# A minibinder against a Paraburkholderia DUF1795 protein

The starting design was a 70-residue minibinder that laid three strands, a loop and a helix against its target, a DUF1795 domain-containing protein from Paraburkholderia. All structures and binding effects described here were computed rather than measured.

Target sequence: MTVQYAMDEGSITLPAGYTDRTVNIFVQEPLTDGLSNLQVARDTARHDETLDEYVDRQIGLLKRKIKGLSIKSRETVVLAGCDADGIEIETRYNSNGKSVYQRQCAILLANGKALIFTATNTVPFTSAQLAIWRRMIDTFIPA

Starting binder: GEEEVDILPAMWIVEDGELAVAGVIIVRDDDGTLVAVFTFELPEDADQDDIERALQEQVDEALREFRARK

Predicted starting complex, target first:
């Protein structure tokens, strides 16, 4: 009926009928040779949709919106912090005259909720940056 | 001098009746100082040109505000 929603600063109580559309955005300050950013987004998969089907649908949506979107890789990964597979994709496209490189990892939680981790860069990710990405994603532990 | 900025659009799409393109834009100046971070959504029927125009408008506004504080 009601839900306590916890944040770093405290909690609030939400009545029924609210959907949590929180996006977490973490940025490196000051910027060094590490990973510039990490984003965590939330979505709801369709009824009985598998993780593979969810990711394929998302790629299809992105391709309709972004001409020239390149999928550099699509792989099943094991997240060390949880007993579940994720799907990691590496994409590249141009936006506003600039190169965009993204690495995204999607997981499908119980109850059909999807969690999507994203890092974005304007040049290809270095191997050091990918190691940082891997370490960060591998710390995820579901509630 | 002229300021250079990095625009890092992180794109994902939430499907909720009407499809929206959602993303996060991170704007940094040429020394890596964070200028702005904002979320970004468009109507389902927005195409890439609409998206890029809206992104540039938001970035231009953020830069104007940032420069005014300096």
């Amino acid at each position: 009926m009601t839900v306590q929603y916890a944040m770093d600063e405290g909690s609030i109580t939400l009545p029924a009928g609210y959907t949590d559309r929180t996006v977490n955005i973490f940025v490196q300050e000051p910027l060094t040779d590490g990973l510039s950013n990490l984003q965590v987004a939330r979505d709801t998969a369709r009824h009985d949709e598998t993780l593979d089907e969810y990711v394929d649908r998302q790629i299809g949506l992105l391709k309709r919106k972004i001409k020239g979107l390149s999928i550099k890789s699509r792989e099943t990964v094991v997240l060390a912090g949880c007993d579940a597979d994720g799907i990691e994709i590496e994409t590249r496209y141009n936006s506003n005259g600039k190169s965009v490189y993204q690495r995204q990892c999607a997981i499908l939680l119980a109850n059909g909720k999807a969690l999507i981790f994203t890092a974005t860069n304007t040049v290809p990710f270095t191997s050091a940056q990918l190691a940082i990405w891997r370490r960060m994603i591998d710390t995820f532990i579901p509630a | 001098g002229e300021e250079e900025v990095d625009i890092l659009p992180a794109m994902w799409i939430v499907e909720d009746g009407e499809l929206a393109v959602a993303g996060v834009i991170i704007v940094r100046d040429d020394d890596g100082t964070l200028v702005a971070v904002f979320t970004f959504e468009l109507p389902e029927d927005a195409d890439q040109d609409d998206i890029e125009r809206a992104l540039q408008e938001q970035v231009d506004e953020a830069l104007r505000e940032f420069r005014a504080r300096k």

The binder's first strand made backbone hydrogen bonds from V5, P9, M11 and I13 to target K98, Y93, Q104 and Q58, respectively. Its second and third strands covered target I25 and V27 with aliphatic side chains. The following loop held target K65 through its backbone, and the helix reached target I66, K67 and N94 to N96. Each design was compared with the best sequence so far, the parent sequence.

## The rim of the interface

The first design combined E41->Y and L55->G, and its predicted hold on the target was neither tighter nor looser. On the third strand, E41 had formed a salt bridge with target R21, whereas tyrosine hydrogen-bonded to that residue's backbone. Helix residue L55 had only grazed target N96, and glycine made no lasting contact. Binder T39 also met target I25, so gains and losses may have cancelled. Neither mutation was kept.

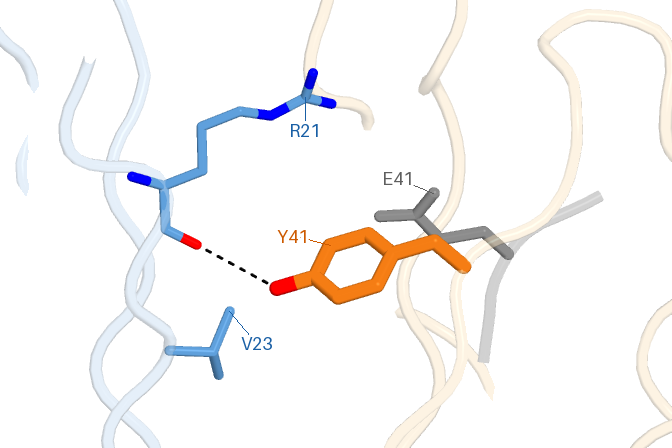
E41->Y beside target R21 and V23, with the old side chain gray, the new one orange and target residues blue. In every panel, a dashed line is a polar contact in that particular model; the description keeps to bonds found in a majority of the models.

V21->P with E52->L gave a binder predicted to be impaired. Second-strand V21 had rested against target K65, while helix residue E52 had lain along target S95 and hydrogen-bonded with N96. The variant could not be placed reliably and was dropped. Proline suits strands poorly and leucine has no polar side chain, so either could have been responsible.

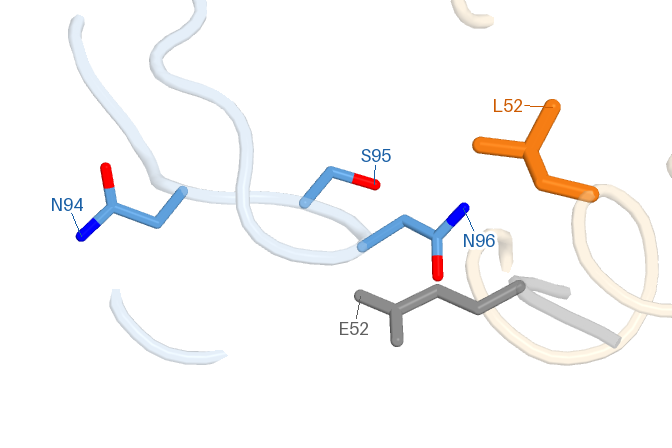
E52->L near target N94, S95 and N96.

Judged against the parent sequence, W12->R with E15->R diminished predicted binding. First-strand W12 had only brushed target Q104, and loop residue E15 target L61. No trustworthy complex emerged, and such light contacts do not explain the loss. The parent sequence stayed.

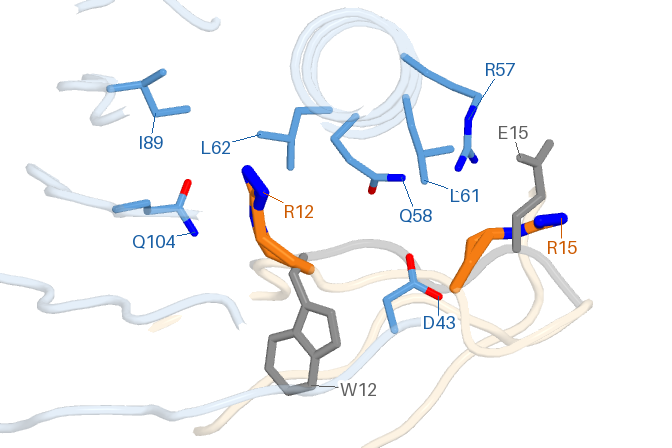
W12->R and E15->R with target residues including D43, Q58, L61 and Q104.

## The first two strands and the loop

V24->M with I51->Q loosened the modelled hold and was discarded. Second-strand V24 had sat against target I25 and Q39, while helix residue I51 had no persistent target contact. Methionine may have fitted poorly, or glutamine may have unsettled the binder's own fold, but there was no dependable structure to decide between them.

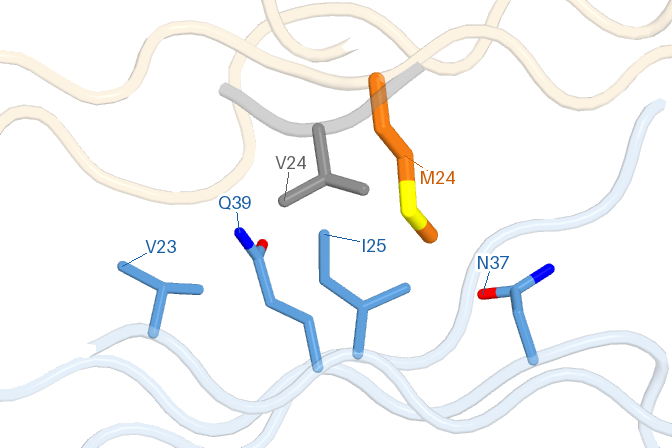
V24->M among target V23, I25, N37 and Q39.

For W12->Y alone, the computed verdict was a poorer binder, and it was not kept. Its position on the target was uncertain. Both replacements of W12 had now accompanied losses, which suggested that the large indole mattered more than its glancing contact with target Q104 implied.

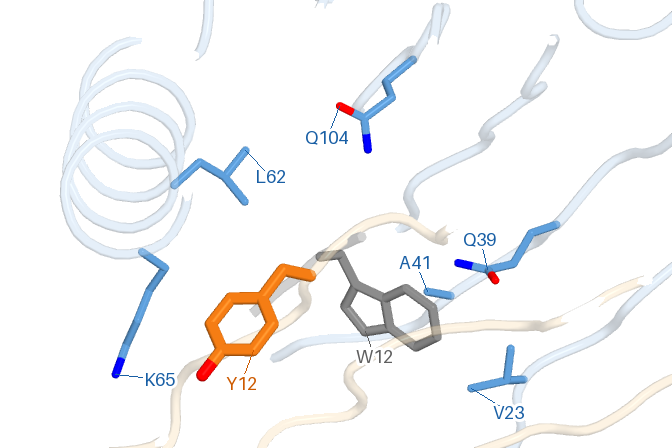
W12->Y with target residues including V23, Q39, A41 and Q104.

Relative to the parent sequence, P9->R with R28->M weakened predicted binding. Binder P9 had touched target V100 and made a backbone hydrogen bond to Y93, while second-strand R28 had hydrogen-bonded to target Q28 and S36. Arginine would remove proline's backbone restraint, and methionine could not replace arginine's side-chain bonds. With no reliable placement, both explanations remained conjecture, and the pair was dropped.

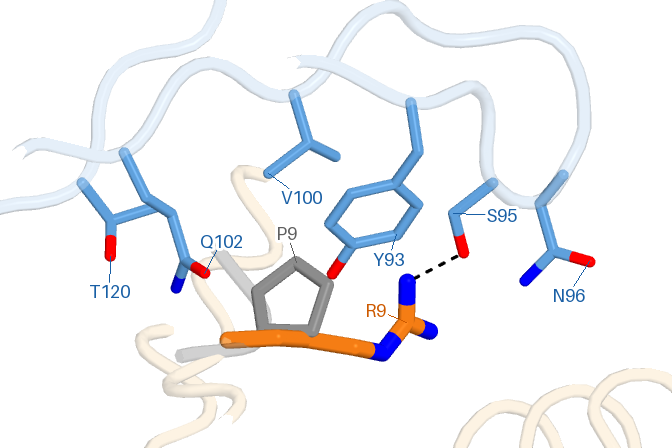
P9->R near target Y93, V100, Q102 and T120.

With I13->K and I26->M, the expected grip was looser. Binder I13 had nestled against L61 and L62 on the target's helix, and binder I26 against target V27 and N37. A charge beside those leucines was a plausible cost, but the complex was too uncertain to show it, and methionine could have contributed. Neither was retained.

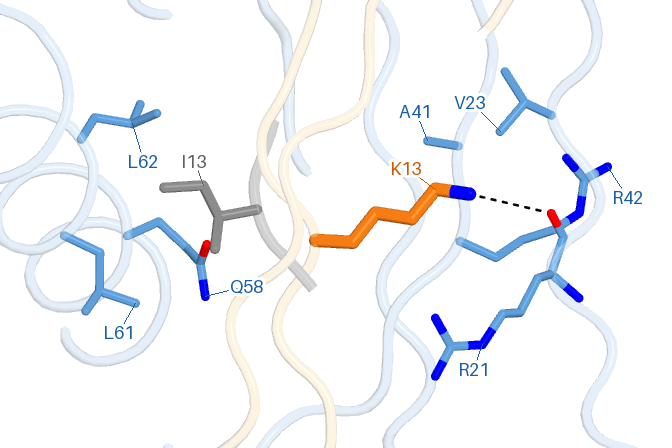
I13->K with target residues including R21, Q58, L61 and L62.

E44->Q produced a binder predicted to be equivalent. This loop residue bonded to target K65 through its backbone before and after, probably explaining why its charge mattered little. Binder D16 gained a backbone hydrogen bond to target R21, but the starting design remained the parent sequence.

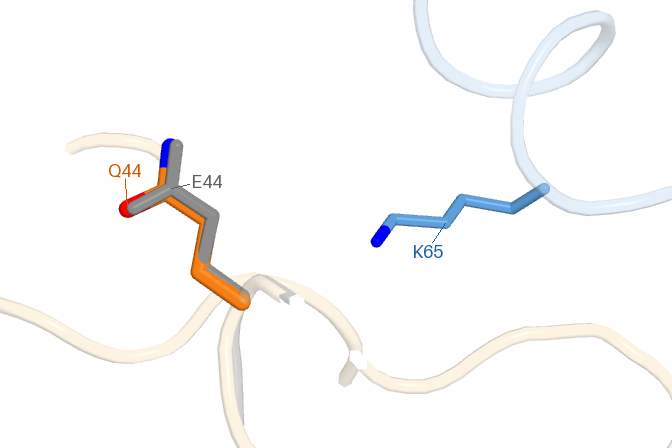
E44->Q beside target K65.

## Across the target's sheet and helix

Compared with the parent sequence, L8->Y with V37->I improved predicted binding. On the first strand, tyrosine kept leucine's contacts with target T120, N121 and T122 and also reached S36. On the third, isoleucine extended valine's contact with target I25 to V27. Both larger side chains seemed to cover more surface, and both were carried forward.

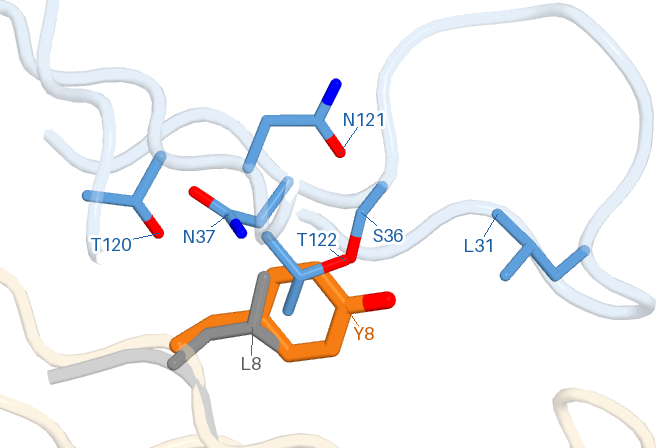
L8->Y among target S36, T120, N121 and T122.

E4->Q with Q48->T slackened the predicted hold. First-strand E4 had formed a salt bridge with target K98, which glutamine merely skimmed. Helix residue Q48 had lain against target I66 and hydrogen-bonded to the K67 backbone, whereas the shorter threonine touched K65 instead. Binder A10, M11 and E52 lost contacts too. Lost charge pairing and lost reach were both plausible causes, and the pair was discarded.

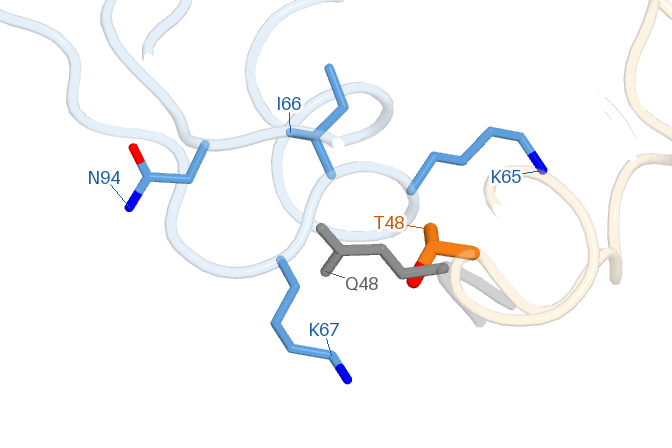
Q48->T near target K65, I66, K67 and N94.

The reversion Y8->L yielded an impaired binder in the prediction. The binder shifted, leaving leucine against target N37, Q39 and T120, away from S36, N121 and T122. Binder D6 and A10 also lost contacts, although E41 regained its salt bridge to target R21. Tyrosine therefore appeared useful in this background, and it stayed.

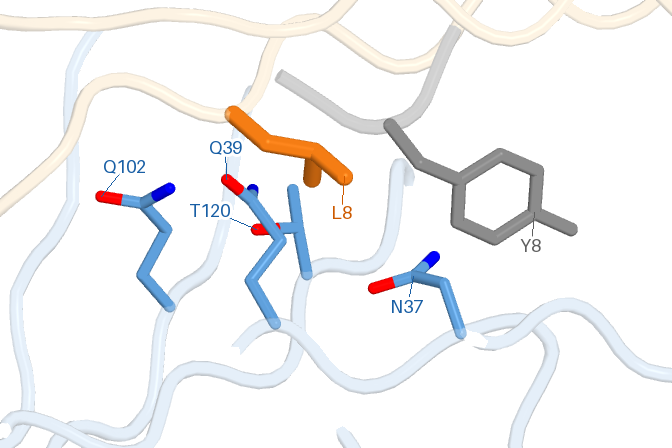
Y8->L near target N37, Q39, Q102 and T120, with the old binder superimposed on the new pose.

Set against the parent sequence, I7->L left predicted binding about the same. This first-strand position exchanged a faint contact with target T122 for a firmer one with K98. Binder M11 met target Y93 but lost its backbone bond to Q102, and binder E41 paired with target R21. The exchange looked even and was not adopted.

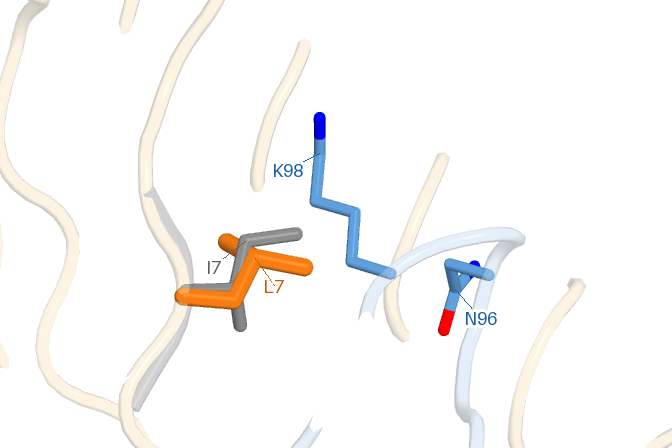
I7->L beside target N96 and K98.

## The third strand and the binder's helix

L34->K made the predicted hold far tighter. On the third strand, leucine had leaned against target E29, yet lysine made no lasting target contact, so no salt bridge could be credited. Instead the binder shifted. Its Y8 moved from target S36 to N37 and gained a backbone hydrogen bond to Q39, while the backbone bond to target Q102 passed from binder M11 to P9. Removing a greasy group from beside a carboxylate may have favored this seating, though the contacts do not fully explain so large a gain. This became the parent sequence.

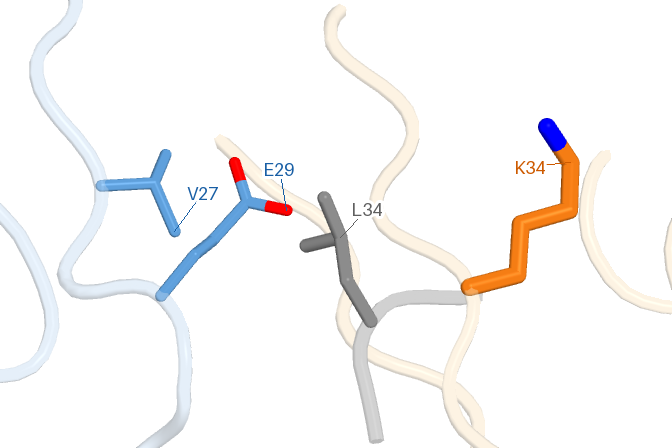
L34->K with target V27 and E29.

L19->W with E52->S was predicted to be a much poorer binder and was dropped. On the second strand, tryptophan extended leucine's contact with target K65 to L62 and I66. On the helix, serine kept only the backbone bond to target N96, losing glutamate's other contacts with S95 and N96. Binder P9 also lost its backbone bonds to target Q102 and T120. Either the added bulk or the shortened side chain could have disturbed the first strand.

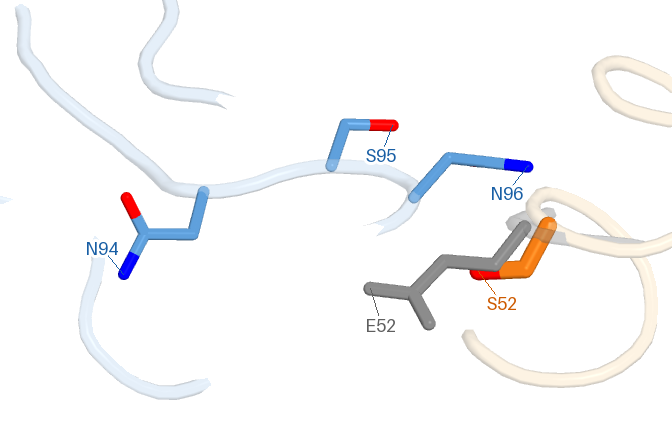
E52->S beside target N94, S95 and N96.

Against the parent sequence, D6->E with L55->N reduced computed binding. First-strand D6 had touched target T122, and the longer glutamate found no stable partner. Helix position 55 grazed target S95 and N96 either way. Binder Y8 lost target T122 and binder P9 its bond to target T120, hinting at first-strand trouble without isolating either mutation. Neither was kept.

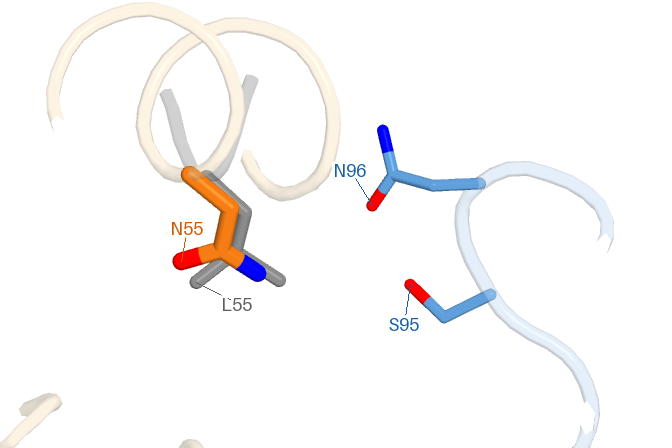
L55->N near target S95 and N96.

## The central strands and their flanks

Y8->L together with V24->I tightened the modelled hold. Leucine retained target T120 and N121 but gave up N37, T122 and the backbone bond to Q39. Binder position 24 moved from target V27 to N37, and binder I7 gained target N96. Since Y8->L alone had hurt earlier, isoleucine may have compensated by taking over N37, or the seating that came with K34 may have changed what position 8 needed. Both mutations were carried forward.

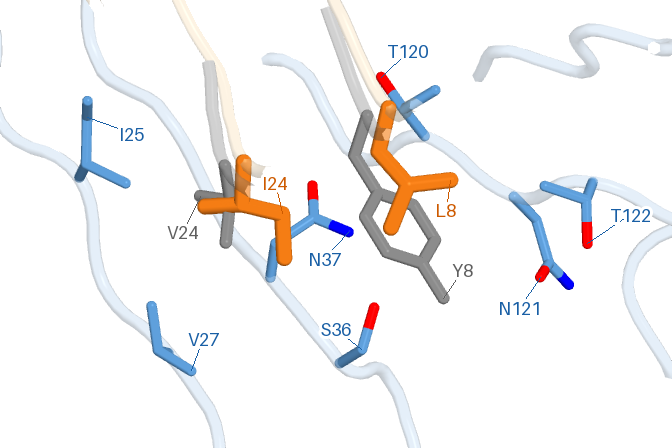
Y8->L and V24->I with target residues including V27, N37, T120 and N121.

For A10->Q with Q56->H, the predicted verdict was a severely impaired binder. First-strand A10 had sat against target T118; glutamine kept that contact, added a hydrogen bond and reached Q39. On the helix, histidine hydrogen-bonded to target N96, which Q56 had scarcely met. These gains do not explain the loss, although burying a larger polar group at position 10 might have been costly. The pair was rejected.

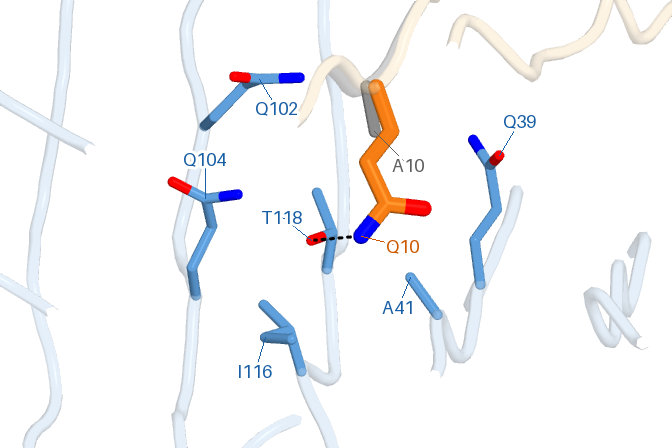
A10->Q among target Q39, Q102, Q104 and T118.

Judged against the parent sequence, I13->K with Q48->Y greatly diminished predicted binding. Binder I13 had contacted target L61, L62 and K65 and made a backbone bond to Q58. Lysine lost all of these and lay near the like charge of target R21. Tyrosine replaced binder Q48's bonds to the target K67 and N94 backbones with one to K63, and lay along K65 to K67 as the binder shifted. Both designs containing K13 had fared worse, casting suspicion on lysine, though it was never tested alone. The parent sequence stood.

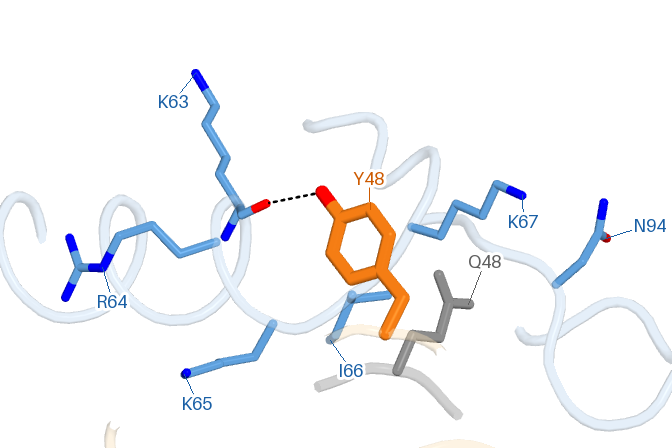
Q48->Y near target K63, K65, I66, K67 and N94.

## The whole interface

The best design was the one produced by Y8->L with V24->I. It differed from the start by V24->I, L34->K and V37->I, and was predicted to bind far better, with a confidently modelled interface.

Final binder: GEEEVDILPAMWIVEDGELAVAGIIIVRDDDGTKVAIFTFELPEDADQDDIERALQEQVDEALREFRARK

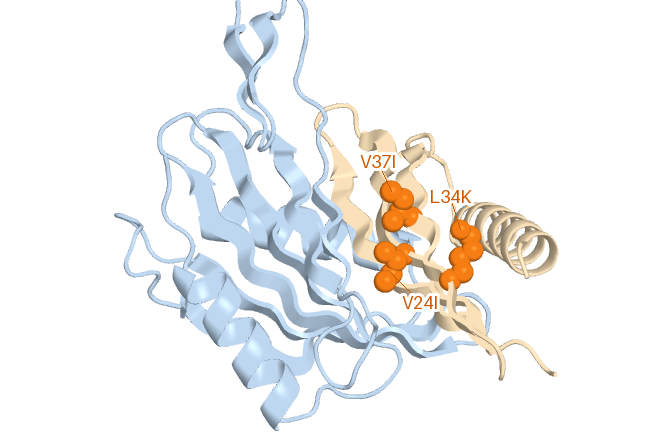
The final complex, with the target pale blue, the binder pale orange and side chains that differ from the start as orange spheres.

The predictions favored a first strand anchored by backbone hydrogen bonds from binder V5 to target K98, P9 to Q102 and T120, and I13 to Q58. Along it, they favored tryptophan at 12, which finally lay against target V23, A41 and D43. Position 8 took leucine or tyrosine depending on its surroundings. The best design placed isoleucines at 24 and 37 against target N37 and I25, and the clearest single gain came from lysine replacing leucine at 34. Binder positions 7 and 44 tolerated conservative changes.

On the less direct evidence of paired mutations, the predictions also favored keeping a short aspartate at binder position 6, proline at 9, a small residue at 10 and a hydrophobic one at 13 for target L61 and L62. Long polar side chains at 48 and 52 reached the target backbone at K67, N94 and N96. The changes to avoid were positive charge at 9, 12 or 13, proline at 21, shorter side chains at 48 or 52, and extra bulk at 10 or 19, where added contacts came with much weaker predicted binding.